# An antibody Fv meets a DUF4920 protein

The starting design is an antibody Fv that sits across loops and neighbouring strands of its target, a DUF4920 domain-containing protein from Bacteroidota. Every structure and outcome here comes from a model's prediction, not from an experiment.

Target: MLRNLFFLLIMASAVASCNSQPDDTTKETGQPQSFGKLITPDNAIPYAEMVAKMENAESMNVKVKGTVQAVCQAKGCWMNINDAQASNETFVQFEDYGFFMPKDISGREVILEGKVYKEETPVDQLRHFAEDEGKSKEEIEAITEPVEEMKFMATGVLLMPEKRGK

Starting design: VH: EVQLVESGGGLVQPGGSLRLSCAASGFSINDYLMHWVRQAPGKGLEWVAVISAYTNQAAYADSVKGRFTISADTSKNTAYLQMNSLRAEDTAVYYCARDIDGTDEDDDYWGQGTLVTVSS VL: DIQMTQSPSSLSASVGDRVTITCRASQDIGDYLAWYQQKPGKAPKLLIYSASNLQSGVPSRFSGSGSGTDFTLTISSLQPEDFATYYCQQYRGNPRTFGQGTKVEIK

The predicted pose of the binder on its target:
């Protein structure tokens, strides 16, 4: 009886009333959230292991555990992950699979299933980008090495719950 | 050793209900997605449903949405397919299968199938 | 939904022939495509995953190729035990979908 009246009061306002409802303050309930293709954590490897395996591969299909460093603030259509180290990141895209990540998940643990691959930007293209950005001739001529990045095209993501006690 | 055993098939009238079971051994269904796939006599394979016991989320083919419910009981290591409002076109062998996740450790595990016949 | 269109629907070939079966997806599925073999009265058996990866225990005369929307299963030298129906399946997303199947008959 009281629970039904409580929900009716909330429904009467499309406004978020400051009630003591646990559901509004405990979005991290200990349940993972699934995005894209349903996946499980089975066979997920640590981020560092994926990086090591990619030393001798151009691409591979993998399930990997990582930490979210940044998320696209426009629509959540990309994110960066690592093993919580700031110096090494993998760019993750979802656009071909039609889902978005929440924008407020930096620091959260994720499990991704998809394809990890290397992408190289050749010197000529890097110099072209520098010209378009208005860099000096000296800055452009300093670009002598291609840039290689490890990228991930994800088909499914598990967003793991935050640790209890926040 | 991994094994999947379906049961619960049989003859049922249109509008009736059946519950299929898929008993798993050799692995935990909490660790893998579980699928139902059906095959009408003389026809091709049709995917029916998937469940993650881990997230308790499910997805369905349009042909069964609203009529069928997939569920999992991890304490019995068993997946279920509750089939309601059955129609003649639901007549098929129903297989359960453990997910193919596309990694180098993929293994292919299907049950033997259980026949469902929907007929007056 | 992603529709999978398989061709041909059936074929007859002699032992030793090269057999090619194609599968087309209605949208880009990357390499998230599997090939299954099914013999009468049996459950399907996985042959190929990730478009081109041979499942453990599958003979090397089977191969898969393609990515995106167009995929091919090839049997390089058909054997008598290869009489079966073959299915492609996309697993890029849900609903997962199968092709209509290709029945291979040995002459």
């Amino acid at each position: 009886m009281l629970r039904n009246l409580f929900f009716l009061l909330i429904m009467a306002s499309a406004v978020a009333s400051c009630n003591s409802q646990p559901d509004d303050t405990t979005k991290e309930t200990g349940q993972p959230q699934s995005f894209g293709k349903l996946i499980t954590p089975d066979n997920a490897i640590p981020y560092a292991e994926m990086v090591a395996k990619m030393e001798n591969a151009e691409s591979m299909n993998v399930k990997v555990k990582g930490t979210v460093q940044a998320v696209c603030q426009a629509k959540g259509c990309w994110m960066n992950i690592n093993d919580a180290q700031a110096s090494n990141e993998t760019f993750v895209q979802f656009e071909d699979y039609g889902f978005f990540m929440p924008k407020d998940i930096s620091g959260r643990e994720v499990i991704l299933e998809g394809k990890v691959y290397k992408e190289e930007t050749p010197v000529d293209q890097l110099r072209h980008f520098a010209e378009d950005e208005g860099k000096s001739k000296e800055e452009i001529e300093a670009i002598t090495e291609p840039v290689e990045e490890m990228k991930f095209m994800a088909t499914g993501v598990l967003l793991m719950p935050e640790k209890r006690g926040k | 050793e991994v094994q999947l055993v379906e049961s619960g098939g049989g003859l049922v009238q249109p509008g009736g209900s059946l519950r299929l079971s898929c008993a798993a051994s050799g692995f935990s269904i909490n660790d893998y997605l579980m699928h139902w796939v059906r095959q009408a006599p003389g026809k091709g394979l049709e995917w029916v449903a998937v469940i993650s016991a881990y997230t308790n989320q499910a997805a369905y083919a349009d042909s069964v949405k609203g009529r069928f419910t997939i569920s999992a009981d991890t304490s019995k290591n068993t997946a279920y397919l509750q089939m309601n409002s059955l129609r003649a076109e639901d007549t098929a062998v129903y297989y359960c299968a453990r997910d193919i996740d596309g990694t180098d450790e993929d293994d292919d595990y299907w049950g033997q199938g259980t026949l469902v016949t929907v007929s007056s | 939904d992603i529709q999978m269109t398989q061709s041909p629907s059936s074929l007859s070939a002699s032992v030793g022939d090269r057999v090619t079966i194609t599968c087309r997806a209605s949208q880009d599925i990357g390499d998230y495509l599997a090939w299954y073999q099914q013999k009468p009265g049996k459950a399907p058996k996985l042959l190929i995953y990730s478009a081109s990866n041979l499942q453990s225990g599958v003979p090397s005369r089977f191969s898969g190729s393609g990515s995106g929307t167009d995929f091919t299963l090839t049997i390089s030298s058909l054997q008598p035990e290869d009489f079966a129906t073959y299915y492609c399946q996309q697993y890029r997303g849900n609903p997962r979908t199968f092709g209509q199947g290709t029945k291979v008959e040995i002459k």

Binder residues carry VH or VL, unmarked residues are the target's, and numbering is sequential along each chain. VH Leu33 lies against the loop from Leu38 to Thr40, while VH Tyr54 meets a nonpolar patch around Pro32 and Pro41. Backbone hydrogen bonds link VH Asp31 to Thr40 and VL Tyr91 to Lys37. Each variant is compared with its parent, the best design so far.

## Around Lys37 to Pro41

Q: VL Arg92 grazes Lys37, Asp96 and Thr155. Does lysine in its place disrupt association with the target?

A: Yes, predicted association is weaker, and no reliable pose emerges. The charge is unchanged, so arginine's reach or hydrogen bonding may matter.

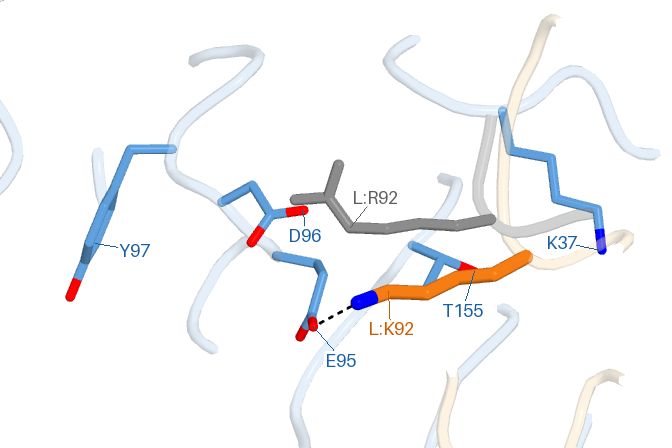
Lysine in place of VL Arg92 near Lys37, Glu95 and Asp96, with the old side chain gray, the new one orange and target residues blue. In every panel, a dashed line is a polar contact in that particular model; a bond that most other predictions lack is treated as absent in the text.

Q: VH Leu33 rests on Leu38, Ile39 and Thr40; VL Tyr32 skims Lys37, Asn61, Gly114 and Thr155. Would a variant with tryptophan and glycine in their respective places be preferred?

A: No, the parent is predicted to bind far better. The variant cannot be placed with confidence. Tryptophan may crowd the loop, though losing the tyrosine ring could also contribute.

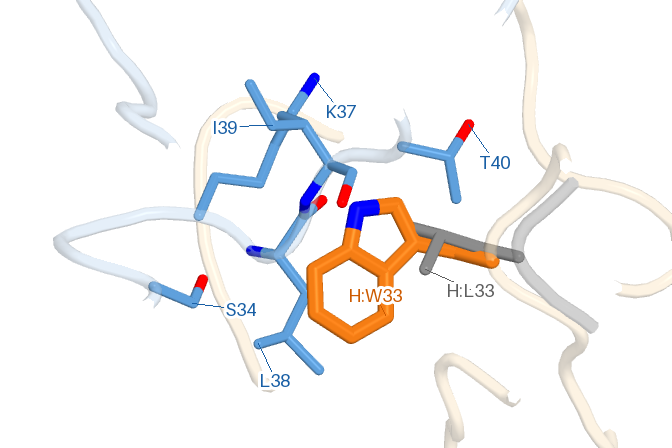
Tryptophan in place of VH Leu33, overlaid on the parent's pose beside Leu38, Ile39 and Thr40.

Q: VH Tyr54 contacts Pro32, Pro41, Leu158 and Met160, and VH Thr55 leans on Pro32. Hypothetically, would tryptophan in place of the first and isoleucine in place of the second make binding worse or better?

A: Far worse, the model predicts, leaving the pose uncertain. Both side chains grow, perhaps beyond what this patch accommodates.

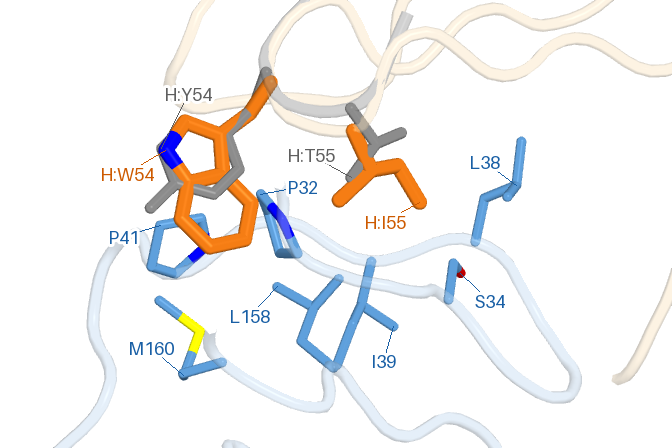
Tryptophan and isoleucine in place of VH Tyr54 and VH Thr55, overlaid on the parent's pose near Pro32, Pro41 and Leu158.

Q: VH Ser52 just reaches Ile39 and Thr40. If isoleucine in its place were the only difference, would binding remain the same?

A: No, computed binding falls sharply, with no dependable pose. Isoleucine branches close to the backbone, a shape that may fit poorly here.

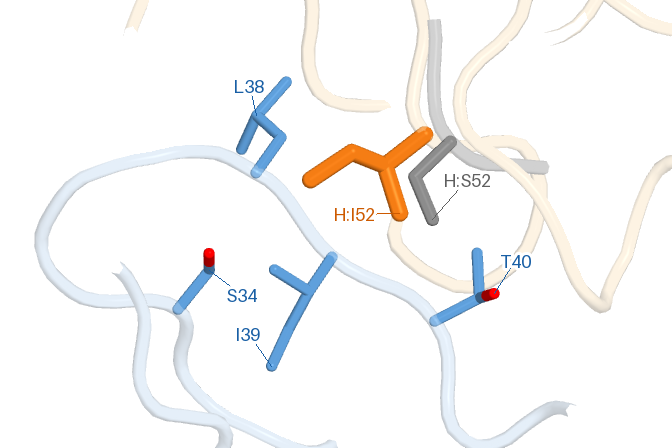
Isoleucine in place of VH Ser52, overlaid on the parent's pose beside Leu38, Ile39 and Thr40.

## The charged surface near Asp42

Q: VH Asp31 makes its backbone bond to Thr40, and VH Asp101 pairs with Lys63 near the acidic Asp42 and Glu113. VH Ala58 brushes Leu38, and VL Asp31 brushes Asn61 and Lys115. Does putting arginine, tryptophan, methionine and leucine in their respective places compromise recognition?

A: Yes, predicted recognition suffers greatly, and the pose is unresolved. Losing the Lys63 salt bridge may contribute, but no single replacement can be blamed.

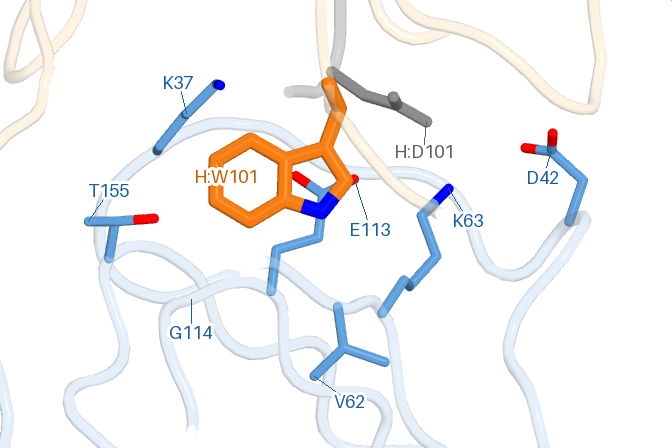
Tryptophan in place of VH Asp101, with Asp42, Lys63 and Glu113.

Q: VH Tyr32 lies against Asp42. Is lysine in its place expected to increase affinity?

A: Yes, a large increase is expected, and this variant becomes the parent. VH Lys32 forms a salt bridge with Asp42, whose carboxylate probably suits a positive partner better than an aromatic ring.

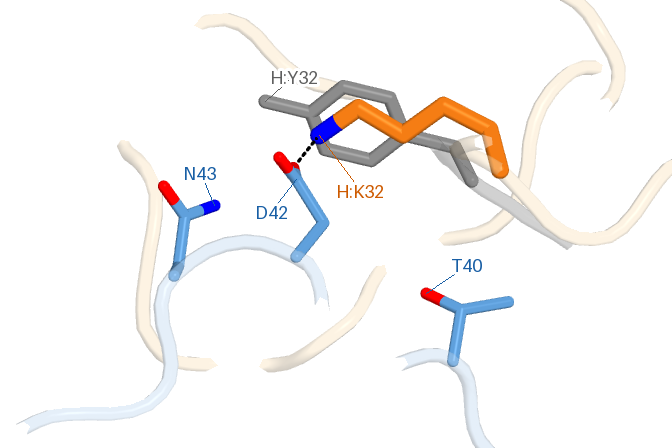
Lysine in place of VH Tyr32, with Thr40, Asp42 and Asn43.

## The Leu38 loop and its flanks

Q: VH Leu33 presses on Leu38, Ile39 and Thr40, which VH Ser52 only skims. Do asparagine in place of the leucine and alanine in place of the serine disrupt association?

A: No, modelled association is essentially unaffected, and the parent stays. VH Asn33 hydrogen-bonds to the Leu38 backbone, and VH Ala52 nestles against that residue. Elsewhere, VL Asp31 gains a salt bridge with Lys115 while VL Arg92 loses its packing against Glu95. Gains and losses seem to balance.

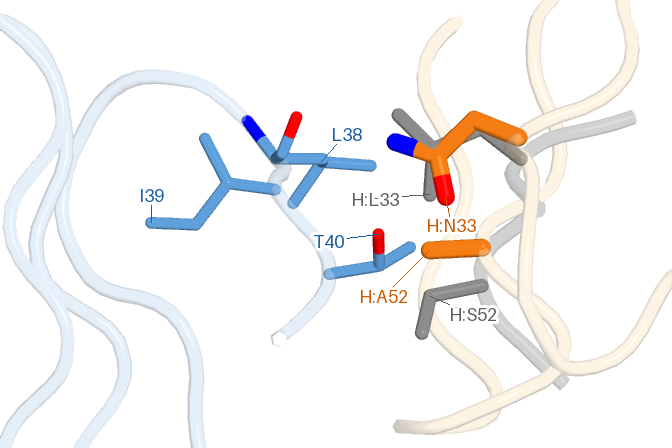
Asparagine and alanine in place of VH Leu33 and VH Ser52, with Leu38, Ile39 and Thr40.

Q: VH Asp104 touches and hydrogen-bonds to Asn43; VL Gly30 has no consistent partner. Would a variant with serine and aspartate in their respective places be preferred?

A: Yes, it is predicted to bind better, and both replacements carry forward. VH Ser104 keeps the Asn43 contacts, and VL Asp30 forms a salt bridge with Lys115. VH Thr103 now meets Asn61, and VH Asp106 hydrogen-bonds to Asn43, although it nears the like-charged Asp42. The new bridge plausibly helps, but its share is not isolated.

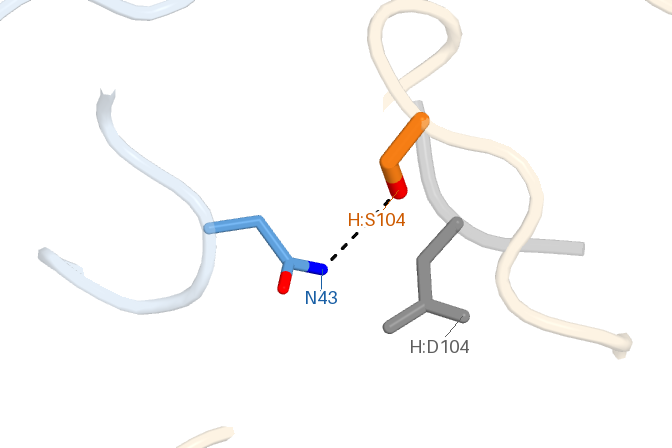
Serine in place of VH Asp104, beside Asn43.

Q: VH Lys32 pairs with Asp42, and VH Tyr54 covers Pro32, Pro41 and Leu158. VL Asp31 bonds with Asn61 and Lys115, and VL Arg96 sits near the like-charged Lys37. Hypothetically, would proline, leucine, histidine and asparagine in their respective places make binding worse or better?

A: Neither, by prediction, so the parent stays. Both salt bridges go, and VH Pro32 only grazes Thr40. VH Leu54 keeps the two target prolines, VL His31 keeps Asn61, and VL Asn96 makes no lasting contact. VL Tyr32 gains Lys37 and Glu113, while some VH packing against Ile39, Asp42 and Asn61 disappears. New contacts and relieved repulsion may offset the losses.

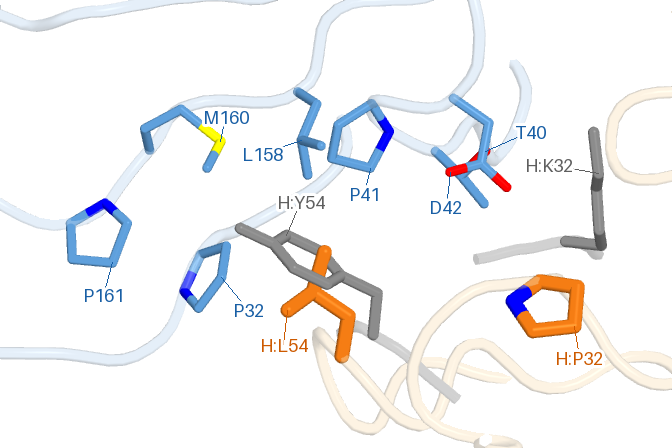
Leucine and proline in place of VH Tyr54 and VH Lys32, with target Pro32, Thr40, Pro41 and Asp42.

Q: VH Asp101 lies against Lys63 in a salt bridge, close to Glu113. If histidine in its place were the only difference, would binding remain the same?

A: Yes, computed binding is about the same, and the parent is kept. The histidine finds no stable partner, and VH Ser104 loses Asn43. Perhaps repulsion from Glu113 cancels much of the bridge's value.

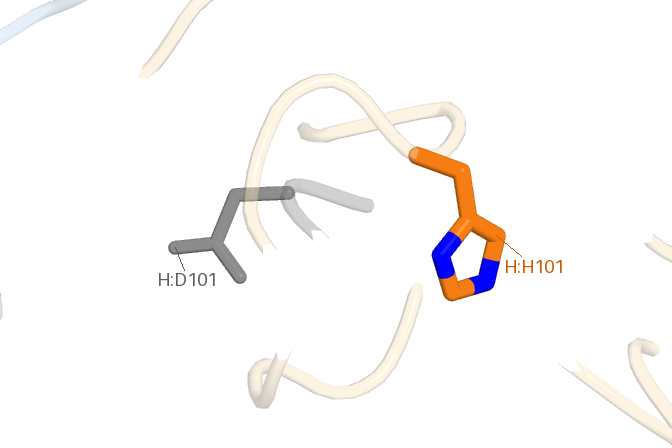
Histidine in place of VH Asp101, with the parent overlaid on the new pose and no target residue near enough to draw.

Q: VH Leu33 still holds Leu38, Ile39 and Thr40, with VH Ser52 lightly alongside. Does putting tyrosine and asparagine in their respective places compromise recognition?

A: Yes, severely in the prediction, which settles on no clear pose. As with tryptophan, a large ring at VH position 33 may crowd the loop, though neither ring is tried alone.

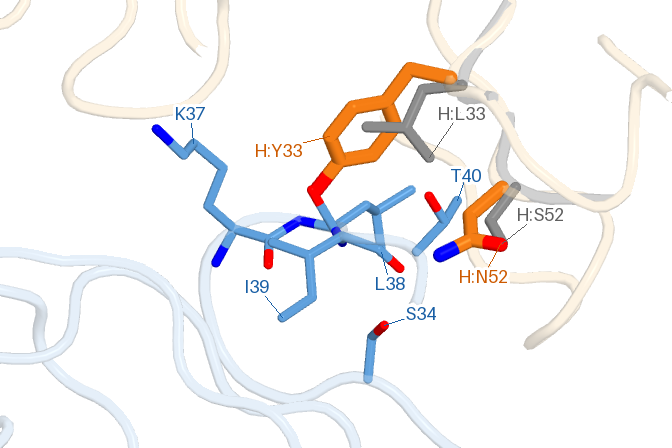
Tyrosine and asparagine in place of VH Leu33 and VH Ser52, overlaid on the parent's pose beside Leu38, Ile39 and Thr40.

## CDR-H2 and the stretch from Pro32 to Ser34

Q: VH Tyr54 covers Pro32, Pro41 and Leu158, and VH Thr55 meets Pro32 and Gln33. VH Ser104 bonds to Asn43, and VL Gly93 grazes Lys37. Are aspartate, serine, glutamine and tyrosine in their respective places expected to increase affinity?

A: No, a large decrease is expected, and no trustworthy pose results. A carboxylate facing the nonpolar patch is a likely cost, though the other replacements may share responsibility.

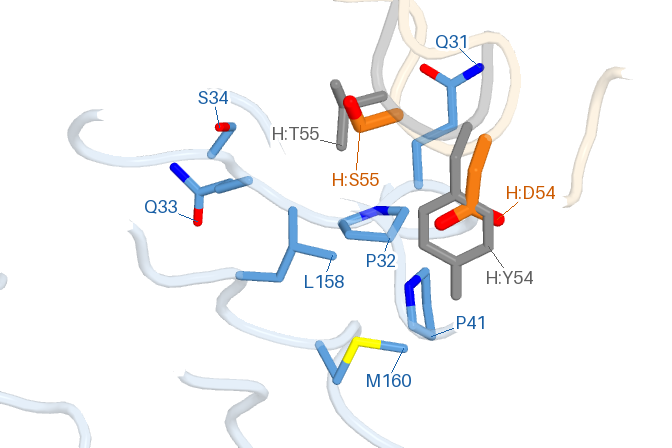
Aspartate and serine in place of VH Tyr54 and VH Thr55, with Pro32, Gln33, Pro41 and Leu158.

Q: VH Ser52 skims Leu38 to Thr40, and VH Thr55 meets Pro32 and Gln33. VH Asp101 pairs with Lys63, and VH Gly102 brushes Asn61. Do phenylalanine, valine, glycine and glutamate in their respective places disrupt association?

A: No, predicted association is promoted, and all four carry forward. The pose shifts: VH Phe52 spreads over Leu38, Ile39, Thr40 and Leu158, while VH Val55 keeps threonine's partners. VH Gly101 loses contact, and VH Glu102 approaches the like-charged Glu113. VL Asp30 gains Asn61 and VL Tyr32 gains Glu113, as VH Asp31 leaves Thr40 and Asp42. Added nonpolar burial may explain the gain, with a flat ring fitting where isoleucine apparently does not, but phenylalanine is never tested alone.

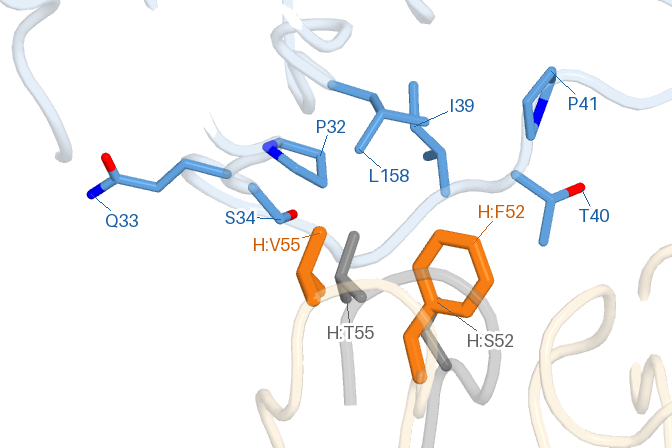
Valine and phenylalanine in place of VH Thr55 and VH Ser52, with Pro32, Gln33, Ile39, Thr40 and Leu158.

Q: VH Gln57 rests on Ser34 and hydrogen-bonds to its backbone; VL Gly93 grazes Lys37. Would a variant with glutamate and arginine in their respective places be preferred?

A: No, the parent is modelled to bind far better. VH Glu57 trades the Ser34 bond for contact with Leu38, and VH Val55 picks up Ser34. VL Arg93 forms salt bridges with Glu95 and Asp96, which evidently do not ensure a gain.

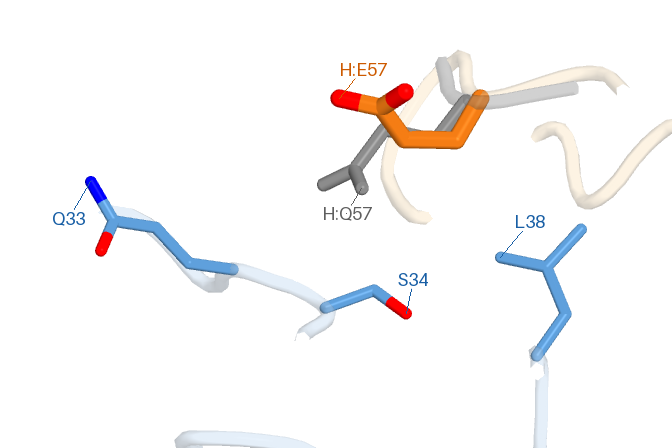
Glutamate in place of VH Gln57, with Gln33, Ser34 and Leu38.

Q: Hypothetically, would tryptophan in place of VH Gln57, the partner of Ser34, make binding worse or better?

A: Far worse by prediction, with no convincing pose. The bulky ring probably cannot reproduce glutamine's bond to the backbone.

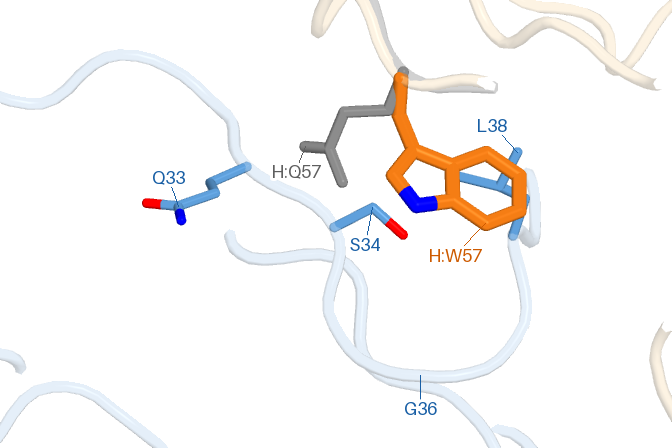
Tryptophan in place of VH Gln57, overlaid on the parent's pose near Gln33, Ser34 and Leu38.

Q: If glutamate in place of VH Gln57, again at Ser34, were the only difference, would binding remain the same?

A: No, it is predicted to decrease. VH Glu57 only brushes Ser34 and Leu38, although VH Val55 gains Ser34. Since the size hardly changes, the amide's hydrogen bond probably matters. The larger drop with VL Arg93 suggests that arginine adds a cost in that pairing, which its contacts do not explain.

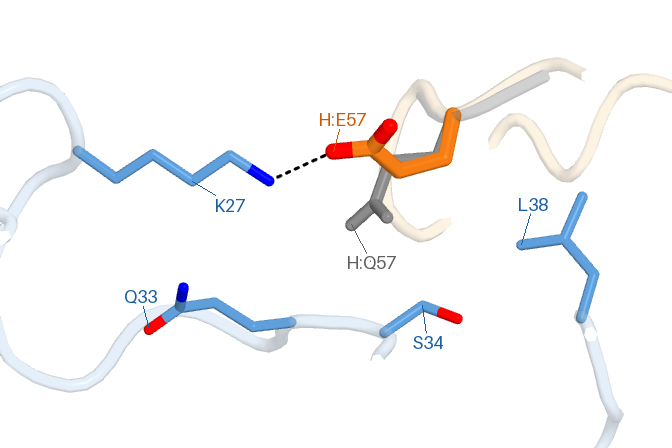
Glutamate in place of VH Gln57, with Lys27, Gln33, Ser34 and Leu38.

## The whole interface

The best design carries VH Lys32, VH Phe52, VH Val55, VH Gly101, VH Glu102, VH Ser104 and VL Asp30. It is predicted to bind far better than the start, through a confidently modelled interface.

Final design: VH: EVQLVESGGGLVQPGGSLRLSCAASGFSINDKLMHWVRQAPGKGLEWVAVIFAYVNQAAYADSVKGRFTISADTSKNTAYLQMNSLRAEDTAVYYCARDIGETSEDDDYWGQGTLVTVSS VL: DIQMTQSPSSLSASVGDRVTITCRASQDIDDYLAWYQQKPGKAPKLLIYSASNLQSGVPSRFSGSGSGTDFTLTISSLQPEDFATYYCQQYRGNPRTFGQGTKVEIK

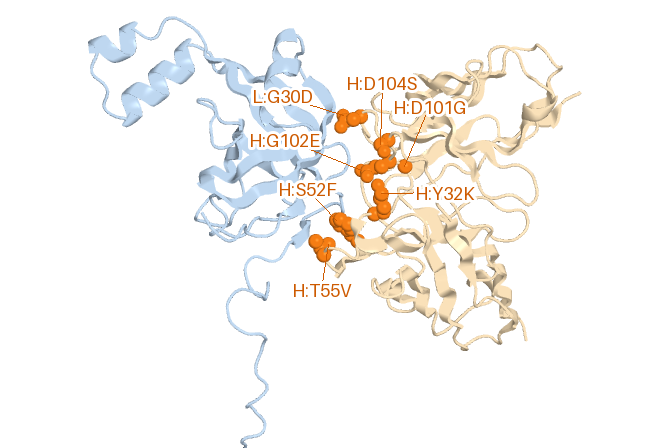
The final complex, with the target pale blue, the binder pale orange and side chains that differ from the start as orange spheres.

The predictions most clearly favor a positive side chain at VH position 32, facing Asp42, and an amide at VH position 57, bonding to the Ser34 backbone. With less direct evidence, they favor an acid at VL position 30 for Lys115, and nonpolar or aromatic side chains at VH positions 33, 52, 54 and 55 across the Leu38 loop and Pro32 patch. VL Tyr91 and VL Arg92 hold Lys37 through backbone bonds, and the arginine also pairs with Glu95.

They disfavor isoleucine at VH position 52, glutamate or tryptophan at VH position 57, and lysine at VL position 92. Combined replacements also cast suspicion on large rings at VH position 33 and on aspartate or tryptophan at VH position 54.